Mutating a minibinder against a dinitrogenase iron-molybdenum cofactor biosynthesis domain-containing protein

The starting design was a 64-residue minibinder that laid its fourth strand and first helix against a dinitrogenase iron-molybdenum cofactor biosynthesis domain-containing protein from Ignavibacteriota.

Target sequence, possibly a single domain: MLNKKSKKIKSVKIISSGRIAIPAMGKTLDAFVSDSLGRAPFIIIYDVETQKFESCENPGFTLKDGSGLKVSEIILENKATILLTREIGTKAYSVLMKEHIDIHLLNSGGTVNSAIKKFLTDQQ

Starting design: MTLEEALELVRENFPNVEYYYREGDDVVRAIYRDPDTGTRYAIVLWPDPDDPDDWKMRQFPLEN

Predicted starting complex, target first:
């Protein structure tokens, strides 16, 4: 049993730590995931290890342009390592990929909490 | 960003793409299959109406 478990880890991603950024329509995990990254009013930061979260207001919501670059700064400043989002601009994608953020495109809407739980379940 | 640059971004970041095609001048679709589940997805890119130098990207599951 121990030998199987210790040898199998190399072939499967295991998410036991890290901080997940999610664009959201509100300040809590019960909020809906935003349809947009750069125009989302809030960014939720969820800590996988502690299971605690915080929310950041996204000033990019009101920008004429450059909202994707501004939201990328917020994600990086809050030490996110994973981004779950329904939509992303290619400029933001390129910036975050260069900074080694794991970007995952969500197939559907739902709440922030449901997106986090599904992501963690699918990675195990 | 040009169409060719958008295609290169998809090629670099989604290595399991089966094929690409353009739907008019404004949409790029890349079709790939998740090797673990067998589910096919479309990665769809289109020009950002609010930023002429940028594209938007989403993913959609495909039914068989």
């Amino acid at each position: 049993m121990l030998n199987k478990k210790s040898k199998k880890i190399k072939s499967v991603k295991i998410i036991s730590s890290g901080r997940i950024a999610i664009p959201a329509m509100g300040k809590t995990l019960d909020a809906f995931v935003s349809d947009s990254l750069g125009r989302a009013p809030f960014i939720i930061i969820y800590d996988v290890e502690t299971q605690k979260f915080e929310s950041c207001e996204n000033p990019g919501f009101t920008l004429k342009d450059g909202s994707g670059l501004k939201v990328s700064e917020i994600i990086l400043e809050n030490k996110a390592t994973i981004l779950l989002t329904r939509e992303i601009g290619t400029k933001a994608y390129s910036v975050l990929m260069k900074e080694h953020i794991d970007i995952h495109l969500l197939n559907s809407g739902g709440t922030v909490n449901s997106a986090i739980k599904k992501f963690l379940t699918d990675q195990q | 960003m040009t169409l060719e640059e958008a295609l290169e971004l998809v090629r670099e970041n989604f290595p399991n793409v089966e094929y690409y095609y353009r739907e008019g001048d404004d949409v790029v679709r890349a079709i790939y299959r998740d090797p673990d589940t067998g589910t096919r997805y479309a990665i769809v890119l289109w020009p950002d109406p609010d930023d002429p130098d940028d594209w938007k990207m989403r993913q959609f599951p495909l039914e068989n």

The binder's fourth strand made backbone hydrogen bonds with target Ile88 and Thr90, and its helix rested on target Thr90 and Tyr93. Salt bridges reached target Glu87 and Lys91. Nothing was measured; all structures and effects on binding were computed. Each mutant was made from the running best binder, initially the starting design.

1. Leucine 9, which lay against target Thr90 and Tyr93, went to methionine, and leucine 45, which grazed Thr90, to isoleucine. Predicted binding was essentially unchanged, and neither mutation was kept. Met9 covered the same residues and Ile45 made no lasting contact, suggesting that similar hydrophobic side chains were tolerated.

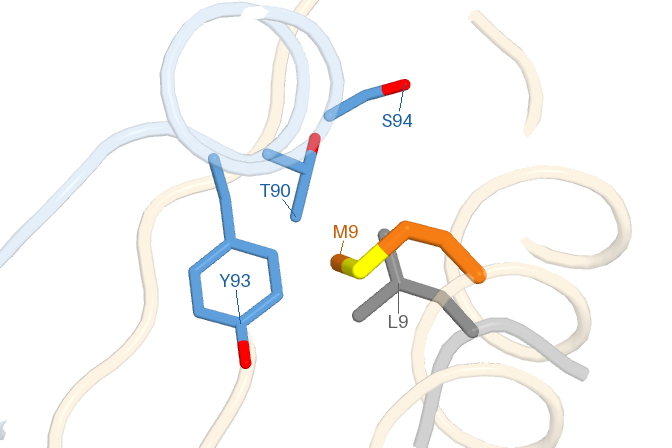
Leucine 9 to methionine beside target Thr90, Tyr93 and Ser94, with the old side chain gray, the new one orange and target residues blue. These views use one predicted model apiece and draw its polar contacts as dashes; some don't hold up in repeat predictions, and the text doesn't count them.

2. This mutant changed aspartate 53 to tyrosine and methionine 57 to histidine. Asp53 had brushed target Lys91, while Met57 paired backbones with target Ile88 and nestled against Ile88, Tyr93 and Leu105. It was predicted to bind far more weakly and was dropped. The binder could not be placed reliably. Polar histidine may have suited that hydrophobic patch poorly, though the tyrosine could also have contributed.

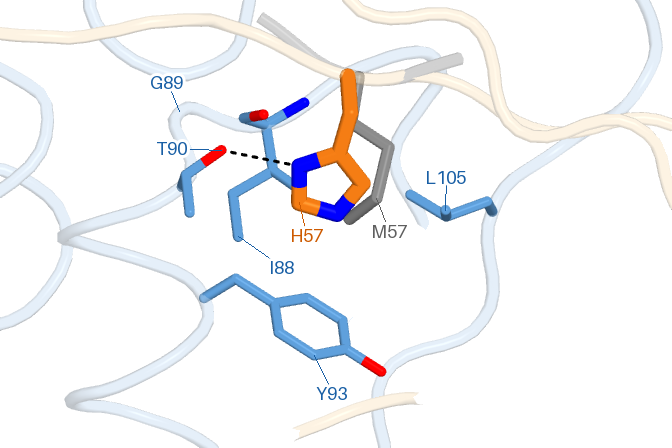
Methionine 57 to histidine, with target Ile88, Tyr93 and Leu105.

3. Tyrosine 41, touching target Asn107, went to proline, and leucine 45, just reaching target Thr90, to alanine. The pair was predicted to impair binding and was discarded. Neither new residue held a target contact, binder Leu9 left target Tyr93, and binder Gln59 lost its hydrogen bond to target Leu105. Proline lacks a backbone amide hydrogen and may have disturbed the third strand.

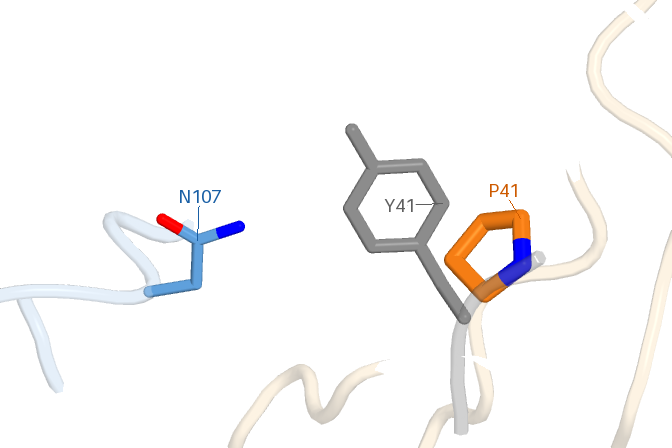
Tyrosine 41 to proline, with target Asn107.

4. The mutations were phenylalanine 14 to methionine, aspartate 51 to glutamine and tryptophan 55 to threonine. Phe14 had skimmed target Tyr93 and Leu105, Asp51 formed a salt bridge with target Lys91, and Trp55 held target Thr90 through packing and backbone hydrogen bonds. Predicted to bind more weakly, the mutant was set aside. Thr55 preserved those contacts, Met14 had no steady partner, and Gln51 hydrogen-bonded to target Ser67. The lost charge pair was a plausible cost.

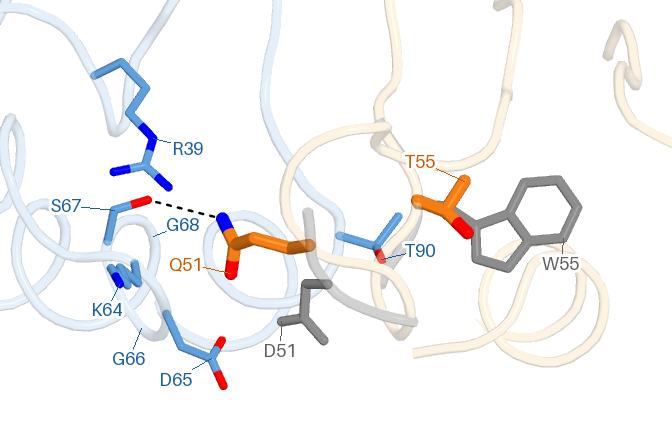
Tryptophan 55 to threonine and aspartate 51 to glutamine, with target Arg39, Ser67 and Thr90.

5. Tryptophan 46 went to asparagine, aspartate 53 to tryptophan and lysine 56 to arginine. Trp46 and Lys56 had leaned on target Glu87, the lysine forming a salt bridge, while Asp53 grazed target Lys91. The combination was predicted to impair binding and was not kept. Arg56 retained the bridge and Trp53 the glancing contact, but positions 46 and 56 stopped packing on Glu87. Binder Trp55 and Arg58 also lost contacts, so a looser fit may have been responsible.

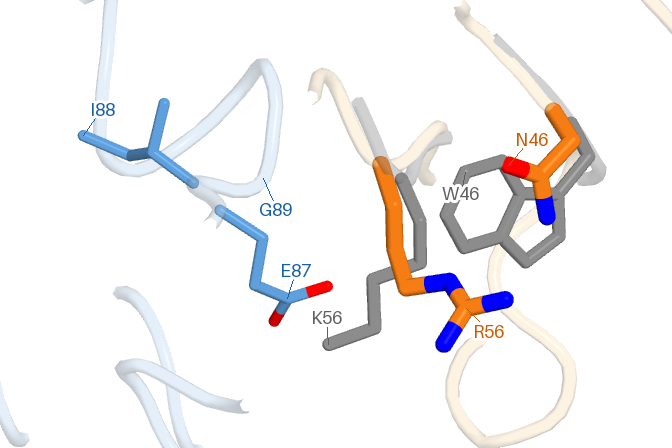
Lysine 56 to arginine and tryptophan 46 to asparagine, with target Glu87.

6. Next came methionine 1 to leucine, arginine 58 to tryptophan and glutamine 59 to glutamate. Met1 had touched target Thr90. Arg58, close to the target's likewise positive Arg86, had formed a salt bridge with Glu87 and a hydrogen bond to the target backbone at Asp35; Gln59 bonded to that backbone at Leu105. The mutant was predicted to bind more weakly and was dropped. All three new residues packed against the target, but those polar bonds vanished, which probably outweighed any relief of repulsion.

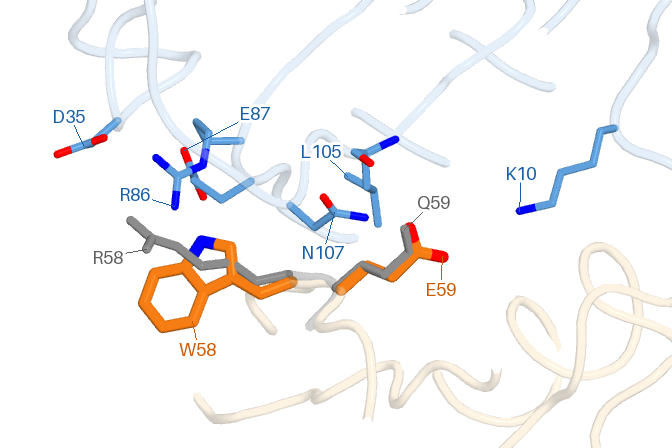
Arginine 58 to tryptophan and glutamine 59 to glutamate, with target Asp35, Arg86, Glu87 and Leu105.

7. Lysine 56, packed against and salt-bridged to target Glu87, was changed to leucine. This mutation alone was predicted to improve binding, giving a new running best. Leu56 kept the packing without the bridge. Binder Arg58 already paired with Glu87, so a second charge may have been worth less than a nonpolar side chain that sheds water easily.

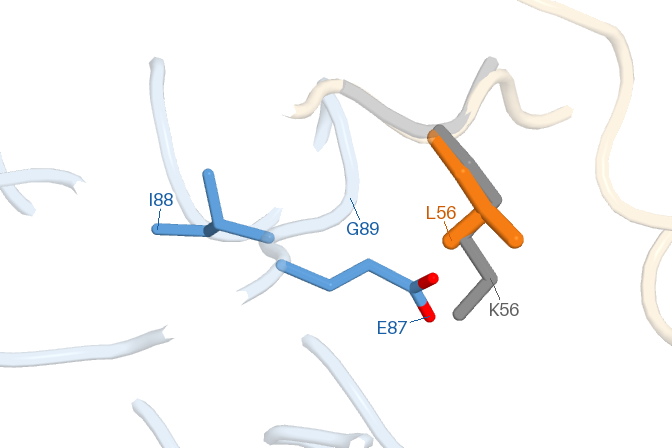
Lysine 56 to leucine, with target Glu87, Ile88 and Gly89.

8. Tryptophan 46 went to serine, tryptophan 55 to tyrosine and phenylalanine 60 to tyrosine. Trp46 by then hardly reached target Glu87, Trp55 lay on target Thr90, and Phe60 had no stable contact. The mutant was predicted to bind more tightly and became the running best. Tyr55 kept the backbone bonds but not the packing, while Ser46 and Tyr60 stayed off the target. Binder Met1 gained contact with target Lys91, and binder Ala6 with Thr90, perhaps because reduced bulk let the helix settle closer.

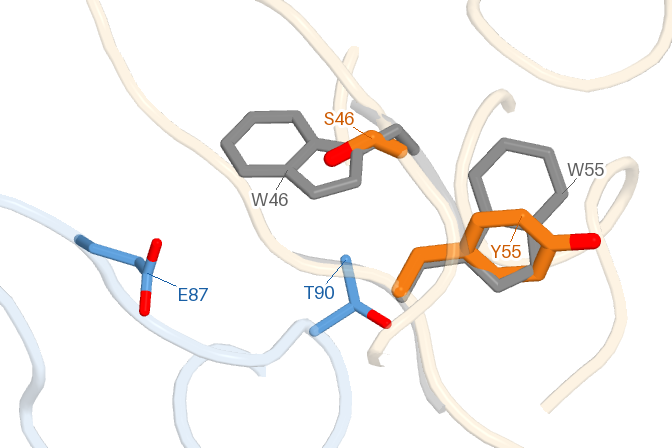
Tryptophan 55 to tyrosine and tryptophan 46 to serine, with target Glu87 and Thr90.

9. Alanine 6, resting on target Thr90, went to serine, and glycine 24, outside the interface, to alanine. Together they were predicted to improve binding, and both were carried forward. Ser6 added a hydrogen bond to Thr90, although binder Tyr55 lost one. The new hydroxyl may have helped, as might a stiffening of the first strand by Ala24.

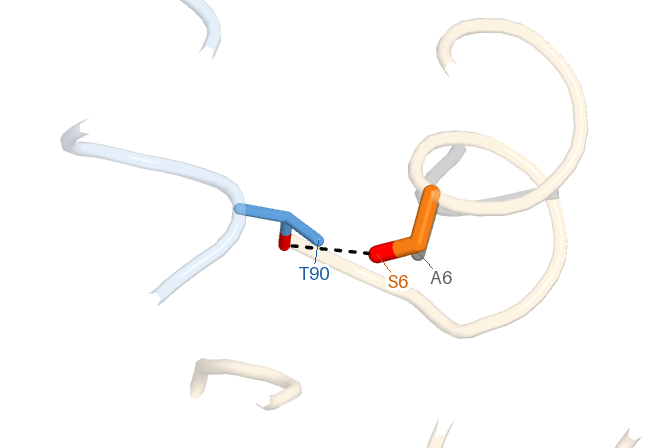
Alanine 6 to serine, with target Thr90.

10. This mutant combined serine 6 to phenylalanine, phenylalanine 14 to leucine and aspartate 53 to arginine. Ser6 had hydrogen-bonded to target Thr90; the others had brushed target Tyr93 and Lys91, respectively. It was predicted to bind much more weakly, so the running best stood. Phe6 touched Thr90 without that bond, binder Leu9 lost target Thr90 and Ser94, and binder Met1 lost Lys91. The large ring may have wedged the helix away.

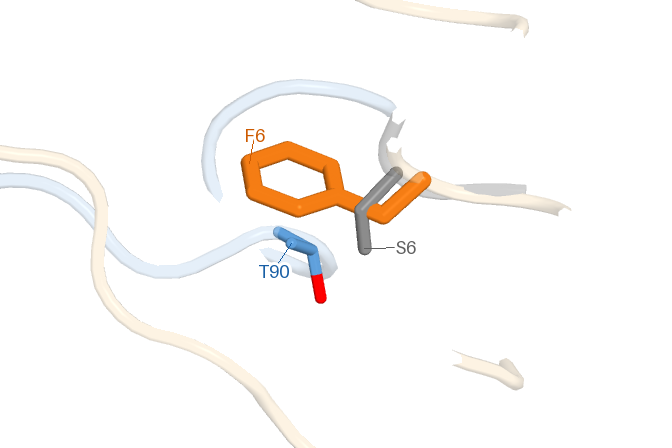
Serine 6 to phenylalanine, with target Thr90.

11. Three residues without steady target contacts were changed: tyrosine 21 to valine, alanine 30 to valine and asparagine 64 to glutamine. Predicted to bind more tightly, this mutant took over as the running best. The new residues also stayed clear, and binder Gln59 lost its hydrogen bond to target Leu105, so contacts did not explain the gain. Valine favors strands and may have steadied the sheet.

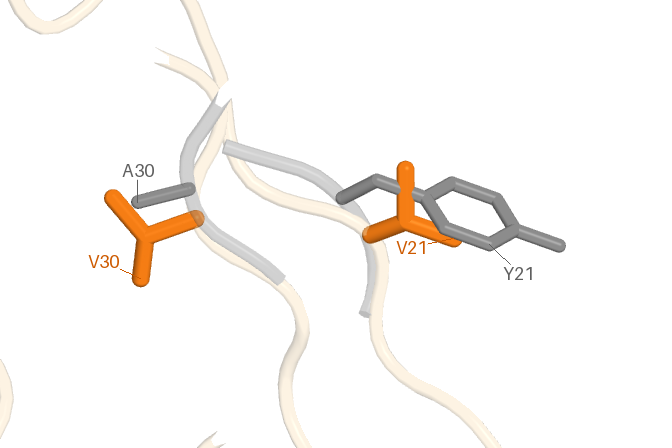
Tyrosine 21 to valine and alanine 30 to valine, with no target residue near enough to draw.

12. Valine 27, which did not engage the target, was changed to threonine. Predicted binding stayed about level, and the mutation was not adopted. Thr27, similar in shape, likewise found no target partner.

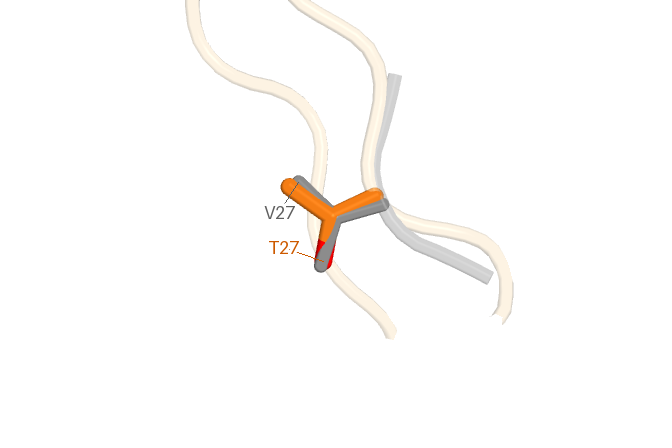
Valine 27 to threonine, with no target residue in drawing range.

13. Leucine 7, off the interface, went to histidine, and methionine 57, seated on target Ile88 and Tyr93, to leucine. The changes were predicted to impair binding and were discarded. Leu57 kept the backbone bond to Ile88 but packed against target Thr90, Tyr93 and Leu105. Branched leucine may have fitted less well than flexible methionine, or His7 may have unsettled the helix.

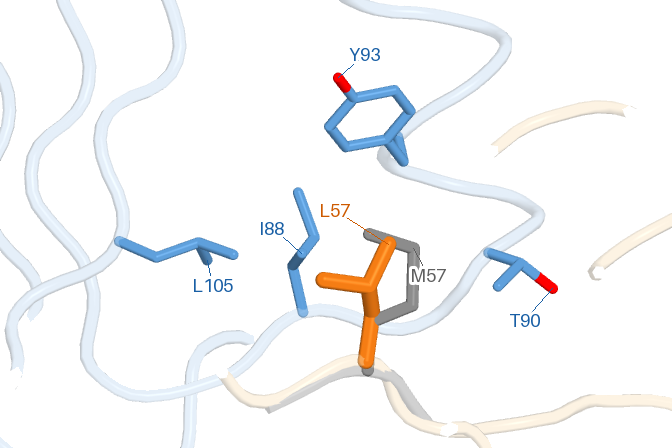
Methionine 57 to leucine, with target Ile88, Thr90, Tyr93 and Leu105.

14. Aspartate 51, salt-bridged to target Lys91, went to valine, and leucine 56, lying on target Glu87, to arginine. The mutant was predicted to bind more weakly and was not retained. Arg56 gained a salt bridge to Glu87, but Val51 scarcely met Lys91, and binder Asp54 lost its bond to the backbone of target Thr90. Extra charge at Glu87 apparently could not offset the loosened acidic loop.

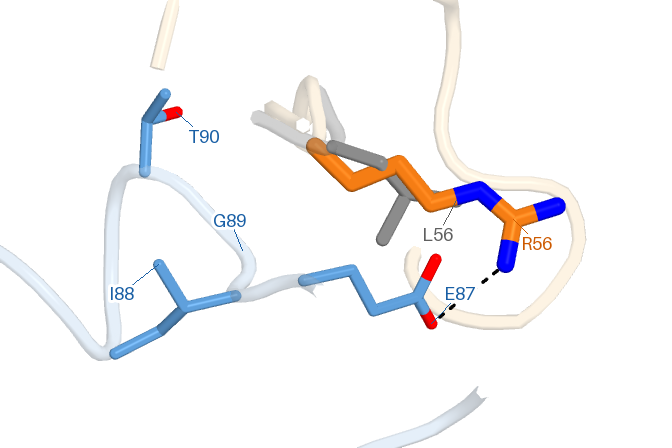
Leucine 56 to arginine, with target Glu87 through Thr90.

15. Isoleucine 43, in marginal contact with target Leu105, went to valine, and aspartate 48, with no regular partner, to asparagine. The mutant was predicted to bind about as well, leaving the running best in place. Neither new residue engaged the target, which probably explained the tolerance.

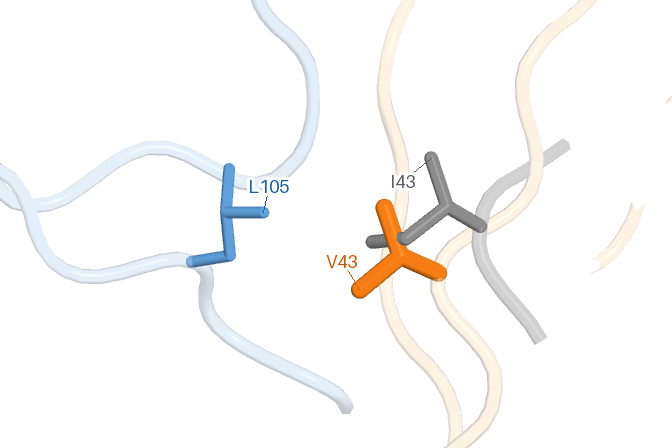
Isoleucine 43 to valine, with target Leu105.

16. Tyrosine 19, clear of the target, went to glycine, and methionine 57, against target Ile88 and Tyr93, to leucine. The pair was predicted to impair binding severely and was rejected. Leu57 kept those contacts and added target Thr90, so the interface offered little explanation. Glycine may have destabilized the first strand, although leucine's share was never isolated.

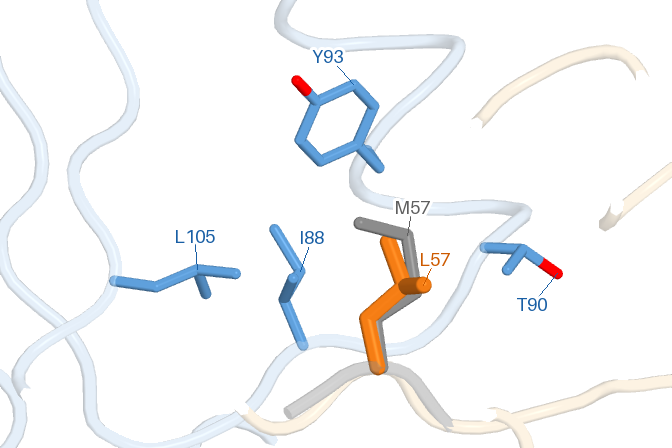
Methionine 57 to leucine, beside target Ile88, Thr90, Tyr93 and Leu105.

The overall best was mutant 11, which also carried the mutations of mutants 7, 8 and 9. It was predicted to bind far more tightly than the starting design, and its confidently modelled interface included a salt bridge from binder Asp50 to target Arg39.

Final design: MTLEESLELVRENFPNVEYYVREADDVVRVIYRDPDTGTRYAIVLSPDPDDPDDYLMRQYPLEQ

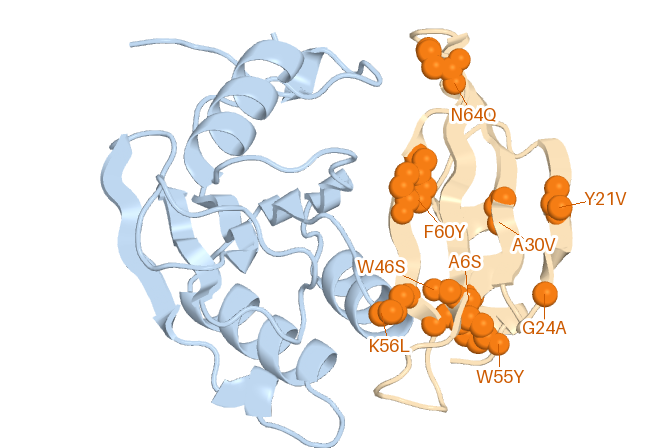
The final complex, with the target pale blue, the binder pale orange and side chains that differ from the start as orange spheres.

The predictions favored a binder strand pairing its backbone with target Thr90 and Ile88 through positions 55 and 57. Along it, they favored methionine at 57 against target Ile88 and Tyr93, arginine at 58 for target Glu87, and nonpolar leucine at 56, the only gain traced to a single mutation. The best design also offered an acidic loop (Asp50, Asp51 and Asp54) to target Arg39, Lys91 and Thr90, a small serine at 6 to Thr90, and a hydrophobic residue at 9 to Tyr93. On the less certain evidence of combined mutations, the predictions disfavored bulk at binder position 6, removing the charge at 51 or 58, arginine at 56, histidine or leucine at 57, and introducing proline or glycine into the strands.